A tryptophan in a loop near the start of the chain is the most distinctive residue of this site, a broad aromatic surface among many acidic side chains. The target is a DUF2004 domain-containing protein from Myroides, possibly just one domain of it, and the binder is a 77-residue minibinder. All structures and effects here are computed, so each verdict comes from a prediction and none from an assay.

Target sequence: MVEHVYFKTIEQDWAGYSTSVLFSHSFFSEEVTIFLGPAYDEEGEEVEVPPTEVELTEMAQTYQLFVENIDLYLKAIQERAYEYYRAYYAHYYEDEAESGEPPLGIDAIEKHNPHIRELLYIRLLAGGIIILPIRYALDNEHGLEFRFTNGEITDVGGIDDTD

Starting binder: NELFSLDVIDEPYPALHGTLVGVEQLPDGTWEVRMQVKDAETGEVLAEKTAKMPPDIDQARLETLRALKQLIRRVAR

Backbone model:
């Protein structure tokens, strides 16, 4: 157990270290855990040491900018998620011959948004990186994950495909 | 463990297969999963790892997928 001025209580959790501070926003269905640092070290072993004070201060700055600019982050997520749907899923879901079901009719960002409401957690990494994995309603086998670096989306994909 | 079964090929490394070889739900509701990476041709076990996963089975499945992909990539290095 470690204490930090911004993150309060920091404890080892099932996927690395987490803060007692929870993230919540009305766009997402539930409040979620914030993980601090990676779950595994360079050798692939579970992390046994909490982030340093310097690392925590950097992550606090990254998270504060995320919260302060949340509308811009959410807009980017929504736009890129819709592009991802059009690129990889629309050929199936909008074609009754492929899916066996009536077309979903998802032809606008706002019509796609209901499918990306289940944020699993936030992971803060060094270098201004935020990982946002989503339980994607249209592909719960692979999920949908966003990687931000310094406020810009640098990758979009399935779970663990954003490095 | 029919409801929680994975066989993963990470596209850059088609010669490696990630599989689950054990799944147990612990008293606190979390899952303990045992994973292996095998040579796809010979079946030789090249790596093995045990990890803890969250209680929600859908989330646990996604995080197990993440862990298997990471184990495959580590073997490939």
């Amino acid at each position: 157990m470690v204490e930090h001025v911004y993150f309060k209580t920091i404890e080892q959790d099932w996927a690395g270290y987490s803060t007692s501070v929870l993230f919540s926003h009305s766009f997402f269905s539930e409040e979620v855990t914030i993980f601090l640092g990676p779950a595994y070290d360079e050798e692939g072993e579970e992390v046994e040491v909490p982030p340093t004070e310097v690392e925590l201060t950097e992550m606090a700055q990254t998270y504060q900018l995320f919260v302060e600019n949340i509308d811009l982050y959410l807009k980017a997520i929504q736009e890129r998620a819709y592009e991802y749907y059009r690129a990889y899923y629309a050929h199936y879901y909008e074609d009754e011959a492929e899916s066996g079901e009536p077309p979903l009719g998802i032809d606008a960002i706002e019509k796609h948004n209901p499918h990306i409401r289940e944020l699993l957690y936030i992971r803060l990494l060094a270098g201004g990186i935020i990982i946002l994995p989503i339980r994607y309603a249209l592909d719960n086998e692979h999920g949908l994950e966003f990687r931000f670096t310094n406020g810009e989306i640098t990758d979009v994909g399935g779970i663990d495909d954003t490095d | 463990n029919e409801l929680f079964s994975l066989d993963v090929i990470d596209e850059p490394y088609p010669a490696l297969h990630g599989t689950l070889v054990g799944v147990e739900q612990l008293p606190d509701g979390t899952w303990e999963v045992r994973m292996q990476v095998k040579d796809a041709e010979t079946g030789e076990v090249l790596a093995e790892k045990t990890a803890k996963m969250p209680p929600d089975i859908d989330q646990a499945r996604l995080e197990t997928l993440r862990a298997l992909k990471q184990l495959i990539r580590r073997v490939a290095r």

At the start, the binder's helix presents Arg66, Lys69, Gln70 and Arg73 to the target's acidic loop around Asp160. Binder Leu62 and Glu63 lie against target Ile159 and Tyr121 respectively, and the loop before the helix meets target Trp14, Leu120 and Arg135. Each round is compared with the template, meaning the best design so far.

Round 1's variant, Asp58→Ser with Glu63→Gln, behaves in the prediction as a severely compromised binder. It has no reliable docking position, so only the old contacts offer clues. Asp58 forms a salt bridge with target Arg135, and Glu63 rests on target Trp14 while hydrogen bonding to Tyr121. Removing both carboxylates plausibly weakens both attachments, though their shares can't be separated. The template stays.

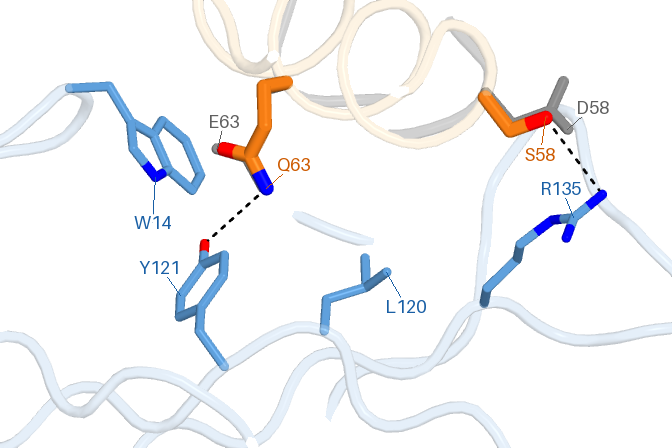
Glu63→Gln and Asp58→Ser near target Trp14, Leu120, Tyr121 and Arg135, with old side chains gray, new ones orange and target residues blue. Dashes in these pictures mark polar contacts in a single prediction; the text counts only contacts that most of the models share.

If the binder undergoes Lys52→Met, Lys69→Tyr and Gln70→Met in round 2, its complex is predicted to form less readily. Met52 only grazes target Trp14. Tyr69 leans on target Asp160 but loses the lysine's salt bridge to Asp161, and Met70 trades a hydrogen bond to Asp160 for contact with Tyr40. Binder Arg66 and Arg73 also stop pairing with Asp160. Arg74 gains a bridge to target Glu45, apparently too little compensation, and the set is dropped.

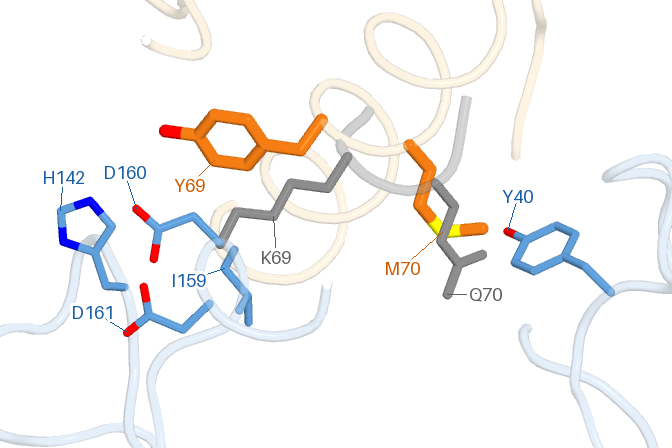
Lys69→Tyr and Gln70→Met beside target Tyr40, Ile159, Asp160 and Asp161.

The Ala51→Asp, Asp58→Phe variant of round 3 probably binds far less strongly, by the prediction, and is discarded. No dependable complex emerges. Ala51 sits at the fringe of target Tyr40 and Glu46, where an aspartate might be repelled by the glutamate. Phenylalanine, meanwhile, removes the acid facing target Arg135 and supplies no replacement.

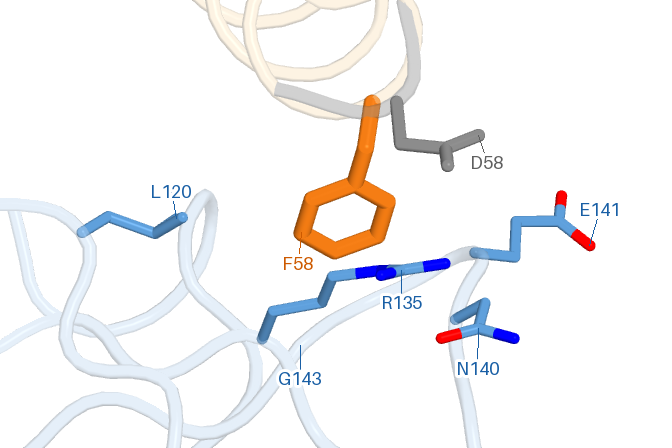
Asp58→Phe with target Leu120, Arg135, Asn140 and Glu141.

Taken together, round 4's Lys49→Arg, Glu63→Gly and Leu65→Asn appear to disfavor predicted binding heavily. The model cannot place this variant with confidence. Arginine keeps the charge of Lys49, which touches target Tyr40 and the Gly44 backbone, but glycine erases the side chain that meets target Trp14 and Tyr121. Glycine and asparagine are also poor helix formers, so the helix itself may suffer. None is kept.

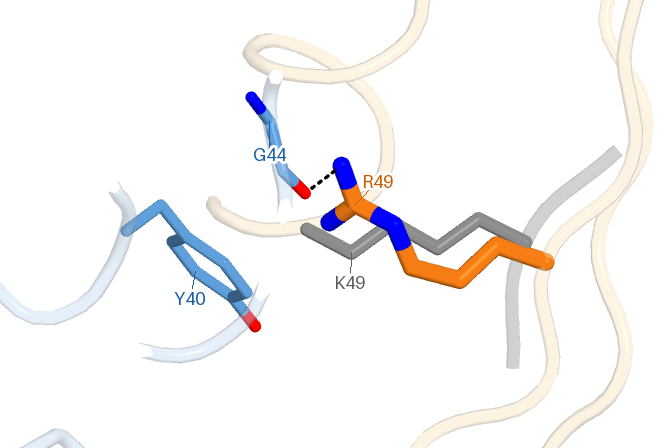
Lys49→Arg next to target Tyr40 and Gly44.

With Arg66→Leu and Arg77→Ser in round 5, the binder is expected to bind much less readily, and the template holds. The predicted arrangement becomes uncertain. Arg66 hydrogen bonds to target Tyr121, pairs with Glu145 and Asp160, and lies against Ile159, and leucine can do none of the polar work. Arg77 merely brushes target Glu42, which makes position 66 the likelier cause.

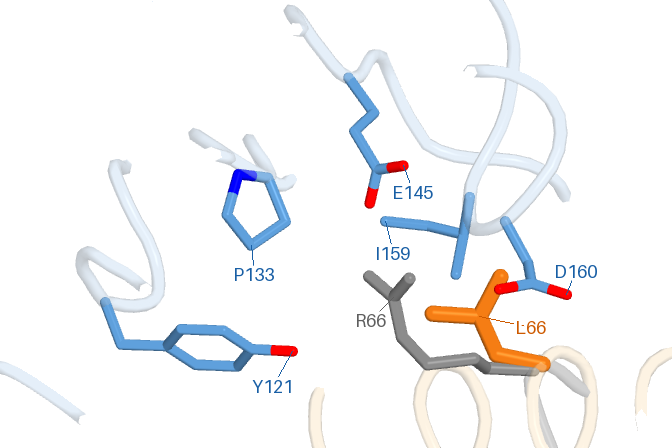
Arg66→Leu, laid onto the earlier design's pose, among target Tyr121, Pro133, Glu145, Ile159 and Asp160.

Round 6's variant, Asp58→Pro with Gln59→Asp, behaves in the prediction as an improved binder. The salt bridge to target Arg135 moves along by one residue. Asp59 now makes it, where glutamine had rested on target Leu120, and Pro58 keeps contact with the arginine. A reasonable reading is that position 58 can give up its acid when a neighbor takes over, and proline may also stiffen the loop. Both substitutions enter the template.

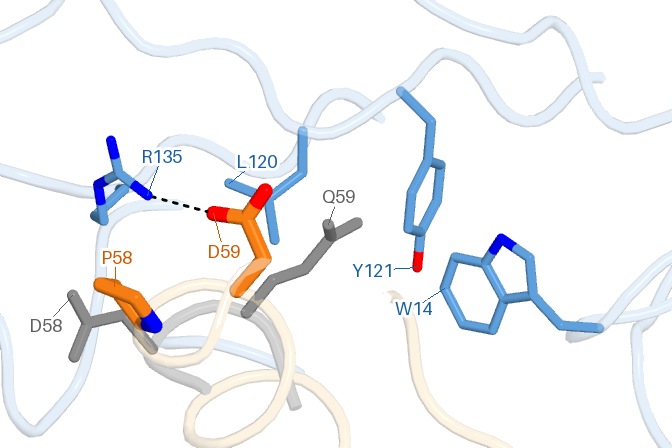
Gln59→Asp and Asp58→Pro near target Trp14, Leu120, Tyr121 and Arg135.

If the binder undergoes Ala15→Gly and Pro58→Arg in round 7, its complex is predicted to form more readily. The contacts don't explain this. Position 15 makes no lasting contact with the target in either form, and Arg58 lies against target Arg135, bringing like charges together. Both are carried forward, although neither can be credited individually.

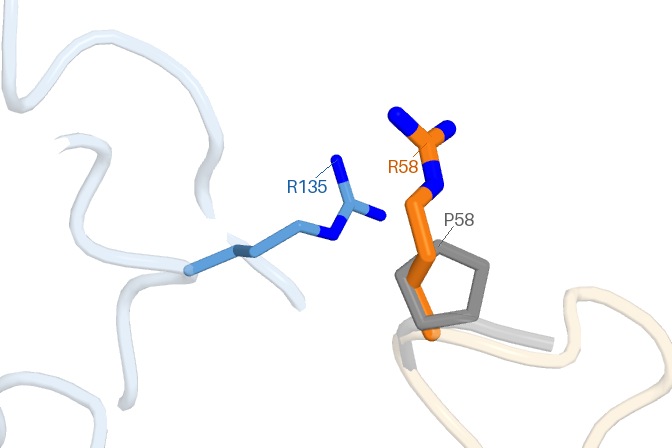
Pro58→Arg beside target Arg135.

Round 8's Leu62→Phe, Glu63→Lys variant is predicted to bind far less strongly and is set aside. It finds no convincing fit. Leu62 nestles among target Leu120, Arg135, His142 and Ile159, where a rigid ring may be too bulky. Lysine reverses the charge at 63 and cannot accept a hydrogen bond from target Tyr121 as glutamate can.

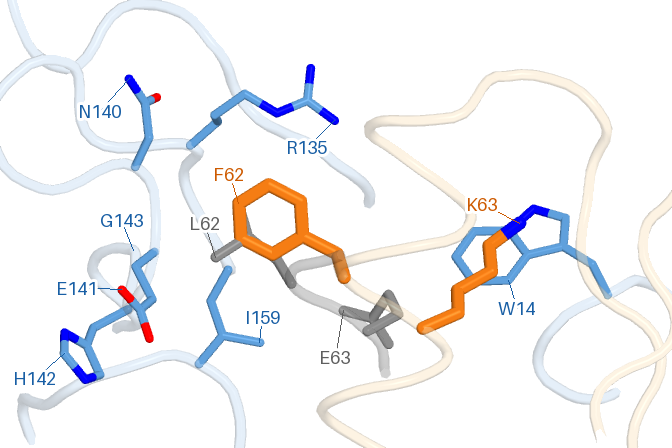
Leu62→Phe and Glu63→Lys with target Trp14, Arg135, His142 and Ile159.

As a group, round 9's Asp10→Leu, Trp31→Tyr and Arg58→Pro appear to favor predicted binding. Like-charge encounters disappear, between binder Asp10 and target Asp161 and between binder Arg58 and target Arg135. Leu10 and Tyr31 make no sustained target contact. This time Pro58 settles on target Trp14 and Leu120, binder Ile57 joins it on Trp14, and Arg61 draws closer to target Glu141. Some contacts go, including binder Asp56's bridge to Arg135 and Lys49's contact with target Tyr40. Less repulsion and better nonpolar packing could both contribute. This becomes the template.

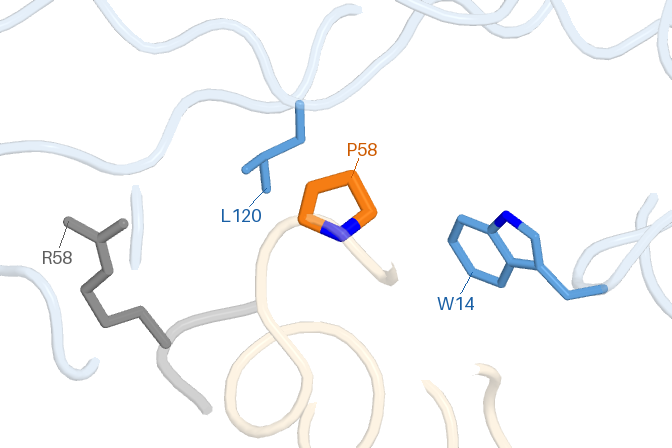
Arg58→Pro at target Trp14 and Leu120, with the old binder laid onto the new pose.

Given Lys49→Leu and Asp59→Gln in round 10, the binder is expected to bind much less readily. No trustworthy pose remains. Leucine cannot donate the lysine's hydrogen bond to the backbone of target Gly44, and neutral glutamine cannot form a salt bridge with target Arg135. Losing attachments at separate parts of the site may explain the size of the drop. Neither is kept.

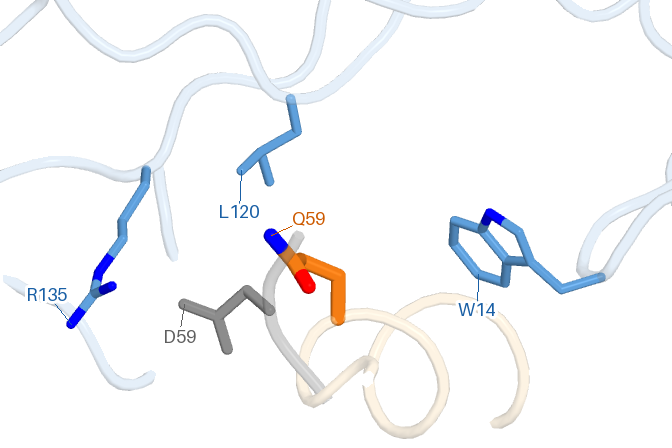
Asp59→Gln near target Trp14, Leu120 and Arg135.

Round 11's variant, Pro58→Ala with Lys69→Arg, behaves in the prediction as a compromised binder and is dropped. Ala58 touches target Arg135 in place of Trp14 and Leu120, and binder Ile57 leaves Trp14 too. Arg69 keeps the positive charge but uses it differently, reaching target Asp160 and the Glu141 backbone where lysine holds Asp161 and the Ile159 backbone. Shape seems to matter here as well as charge.

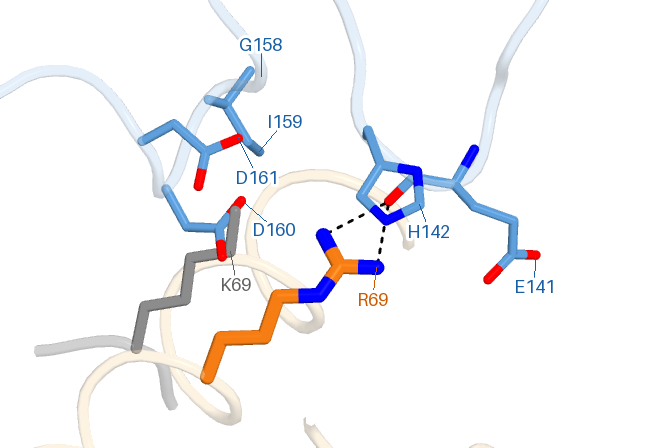
Lys69→Arg among target Glu141, Ile159, Asp160 and Asp161.

If the binder undergoes Pro54→Phe, Leu62→Lys and Glu63→Gln in round 12, its complex is predicted to form far less readily. The model gives no credible placement. Pro54 and Glu63 both rest on target Trp14, so that contact may be disturbed, and lysine puts a positive charge where Leu62 lies against target Arg135. Any of these could be responsible, and the template stands.

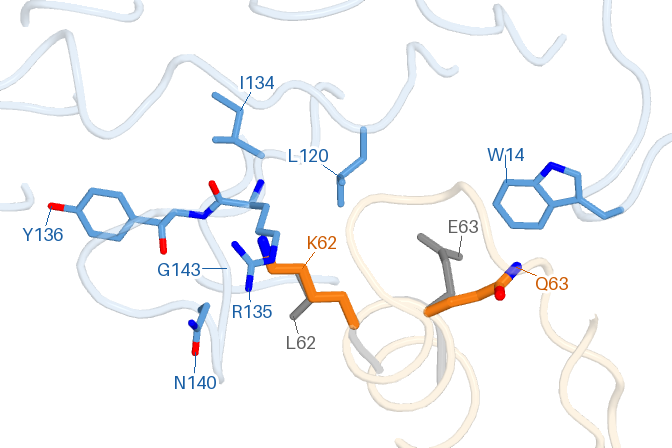
Leu62→Lys and Glu63→Gln, laid onto the earlier design's pose, near target Trp14, Leu120 and Arg135.

The Leu65→Gln, Lys69→Pro variant in round 13 probably binds much less strongly, according to the model, and is rejected. Its position on the target is unresolved. Leu65 has only glancing contact, whereas Lys69 engages target Ile159, Asp160 and Asp161. Proline removes that charged side chain and, lacking a backbone NH, is likely to kink the binding helix.

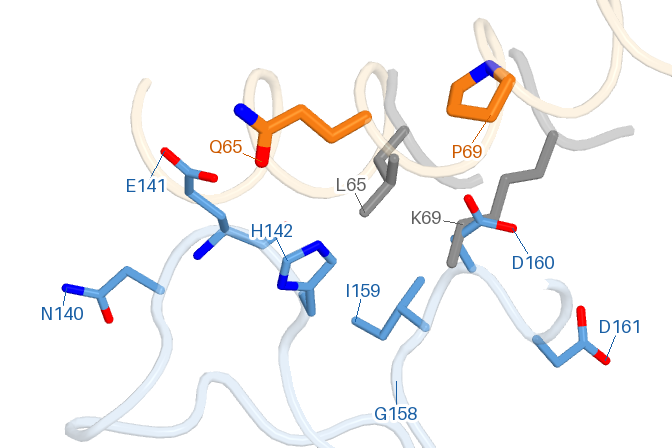
Lys69→Pro and Leu65→Gln beside target Glu141, His142, Ile159, Asp160 and Asp161.

Taken as a pair, round 14's Lys69→Arg and Arg74→Glu appear to disfavor predicted binding. Arg69 again turns to the backbone of target Glu141 and gives up Asp161. Glu74 loses the arginine's contact with target Gly44 and adds negative charge near an acidic loop. Binder Ile57 and Pro58 also come off target Trp14, which suggests a wider shift in the fit. The template is unchanged.

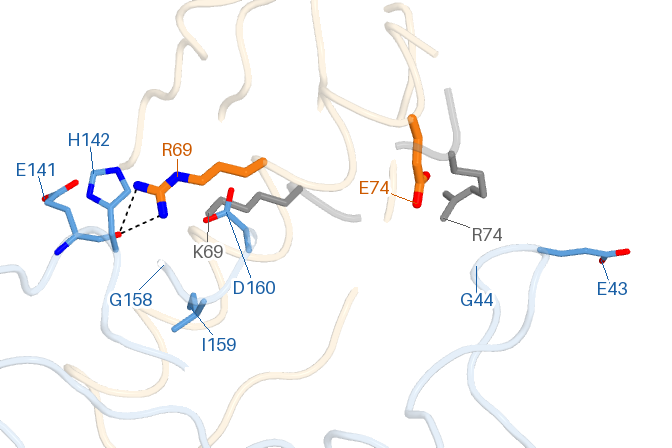
Lys69→Arg and Arg74→Glu with target Glu43, Gly44, Glu141, His142 and Asp160.

Carrying Arg61→Met and Leu65→Val in round 15, the binder is expected to bind less readily. Arg61 holds target Glu141 through both a salt bridge and a backbone hydrogen bond, while methionine makes no stable contact. Val65 does reach target Ile159, but that apparently fails to make up the loss, and the binder's loop again slips from target Trp14. Both are left behind.

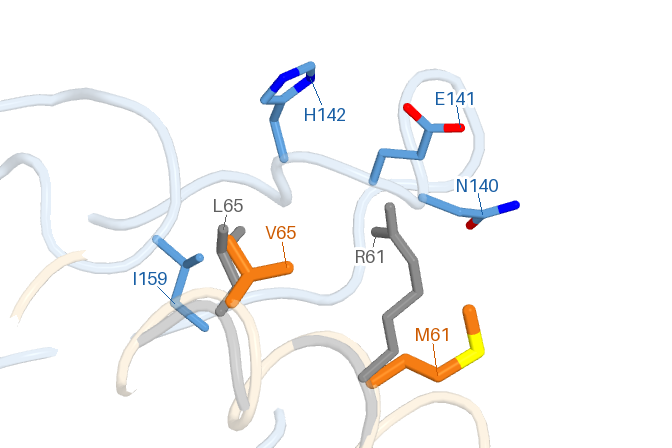
Leu65→Val and Arg61→Met near target Asn140, Glu141, His142 and Ile159.

Round 16's variant, with Glu2→Leu, Asp59→Gln and Arg61→Gln, behaves in the prediction as a weaker binder and is not adopted. Position 2 stays clear of the target. Gln59 rests on target Leu120 instead of pairing with Arg135, and Gln61 lets go of target Glu141. Polar but neutral side chains seem to be poor stand-ins for these charges.

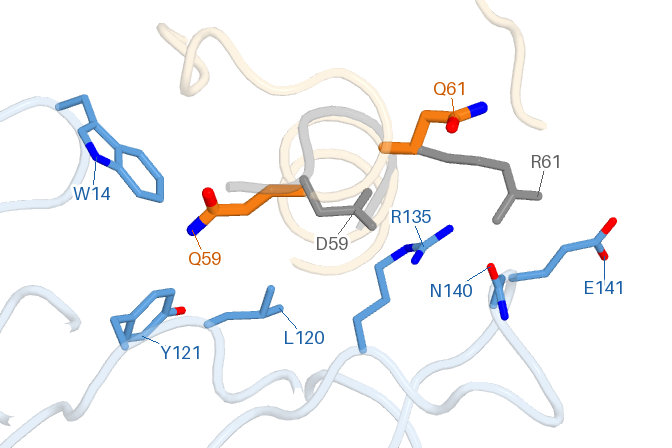
Asp59→Gln and Arg61→Gln with target Trp14, Leu120, Arg135 and Glu141.

If the binder undergoes Leu62→Ala and Leu65→Tyr in round 17, its complex is predicted to form much less readily. No well-defined complex results. Alanine would leave a gap where Leu62 meets target Arg135, His142, Gly143 and Ile159, and a tyrosine one turn along may crowd target Glu141 and His142 without filling it. The template keeps both leucines.

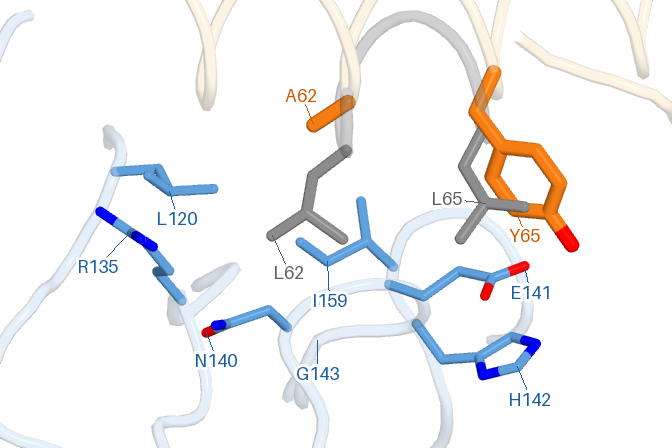
Leu62→Ala and Leu65→Tyr among target Arg135, Glu141, His142, Gly143 and Ile159.

Round 18's Leu65→Ile, Lys69→Glu variant is predicted to bind far less strongly and is discarded. Again the docking is unreliable. Isoleucine is a modest change at a peripheral position, so suspicion falls on the charge reversal, which would face a carboxylate toward target Asp160 and Asp161.

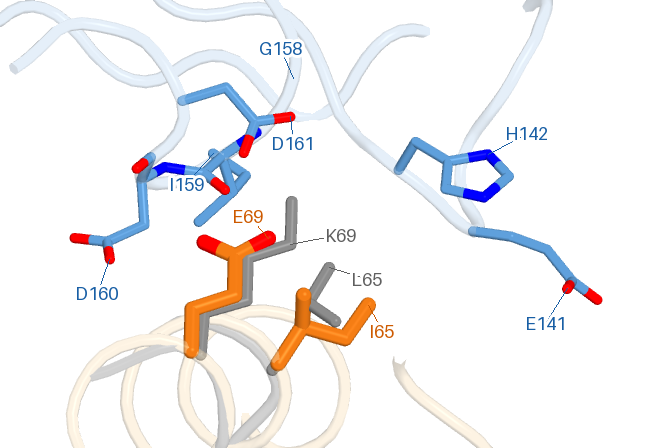
Lys69→Glu and Leu65→Ile, laid onto the earlier design's pose, beside target His142, Ile159, Asp160 and Asp161.

Together, round 19's Glu2→Ile and Asp59→Gln appear to disfavor predicted binding, so the template stays. Position 2 has no persistent target contact, making this the clearest look at position 59. Glutamine exchanges the bridge to target Arg135 for contact with Leu120, while binder Pro58 moves over to Arg135 and Ile57 leaves target Trp14. The aspartate may therefore help seat the whole loop. The milder drop than in round 10 also hints that Lys49 matters.

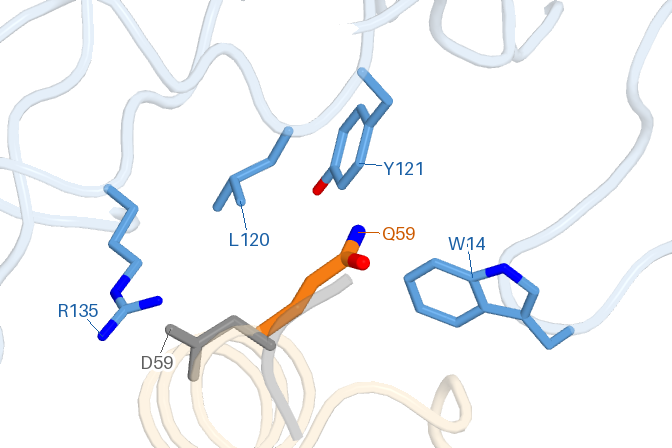
Asp59→Gln with target Trp14, Leu120, Tyr121 and Arg135.

The best design overall is the one from round 9, which carries Asp10→Leu, Ala15→Gly, Trp31→Tyr, Asp58→Pro and Gln59→Asp relative to the start. It is predicted to bind far better than the starting binder, with a confidently modelled interface.

Final binder: NELFSLDVILEPYPGLHGTLVGVEQLPDGTYEVRMQVKDAETGEVLAEKTAKMPPDIPDARLETLRALKQLIRRVAR

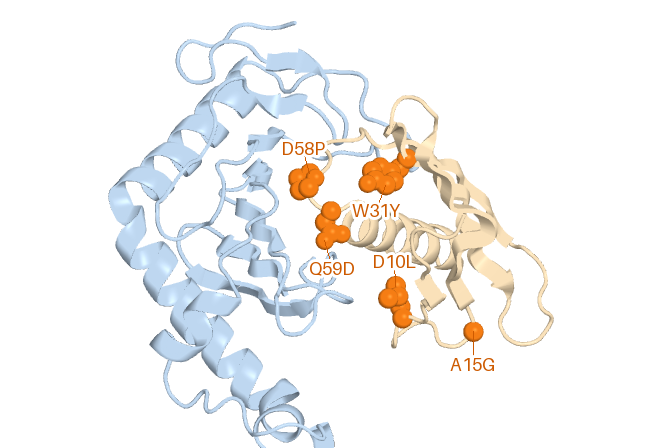
The whole final complex, with the target pale blue, the binder pale orange and side chains that differ from the start as orange spheres.

Every round changes several residues at once, so preferences at single positions are inferences. With that caveat, the predictions favor a positively charged helix face against the target's acids. That means binder Arg61 for target Glu141, Arg66 for Glu145 and Asp160, Lys69 for Asp161, and Arg73 for Asp160 and Asp161. Binder Gln70 adds a hydrogen bond to Asp160, while Lys49, Arg74 and Arg77 meet the target's loop from Glu42 to Gly44.

At the start of the helix, the predictions favor a medium-sized aliphatic residue, Leu62, against target His142 and Ile159, and a hydrogen bond acceptor, Glu63, at target Tyr121. The preceding loop does best with an acid at 59 for target Arg135 and with nonpolar Pro54, Ile57 and Pro58 covering target Trp14.

The predictions argue against acids facing the target's Asp160 loop, leaving target Arg135 without an acidic partner, neutralizing binder positions 61, 66 or 69, changing the size or charge at 62 and 63, and putting proline or glycine within the helix. Even arginine for lysine at 69 appears only in variants predicted to be weaker, so this target seems to want each charge at a particular reach and angle.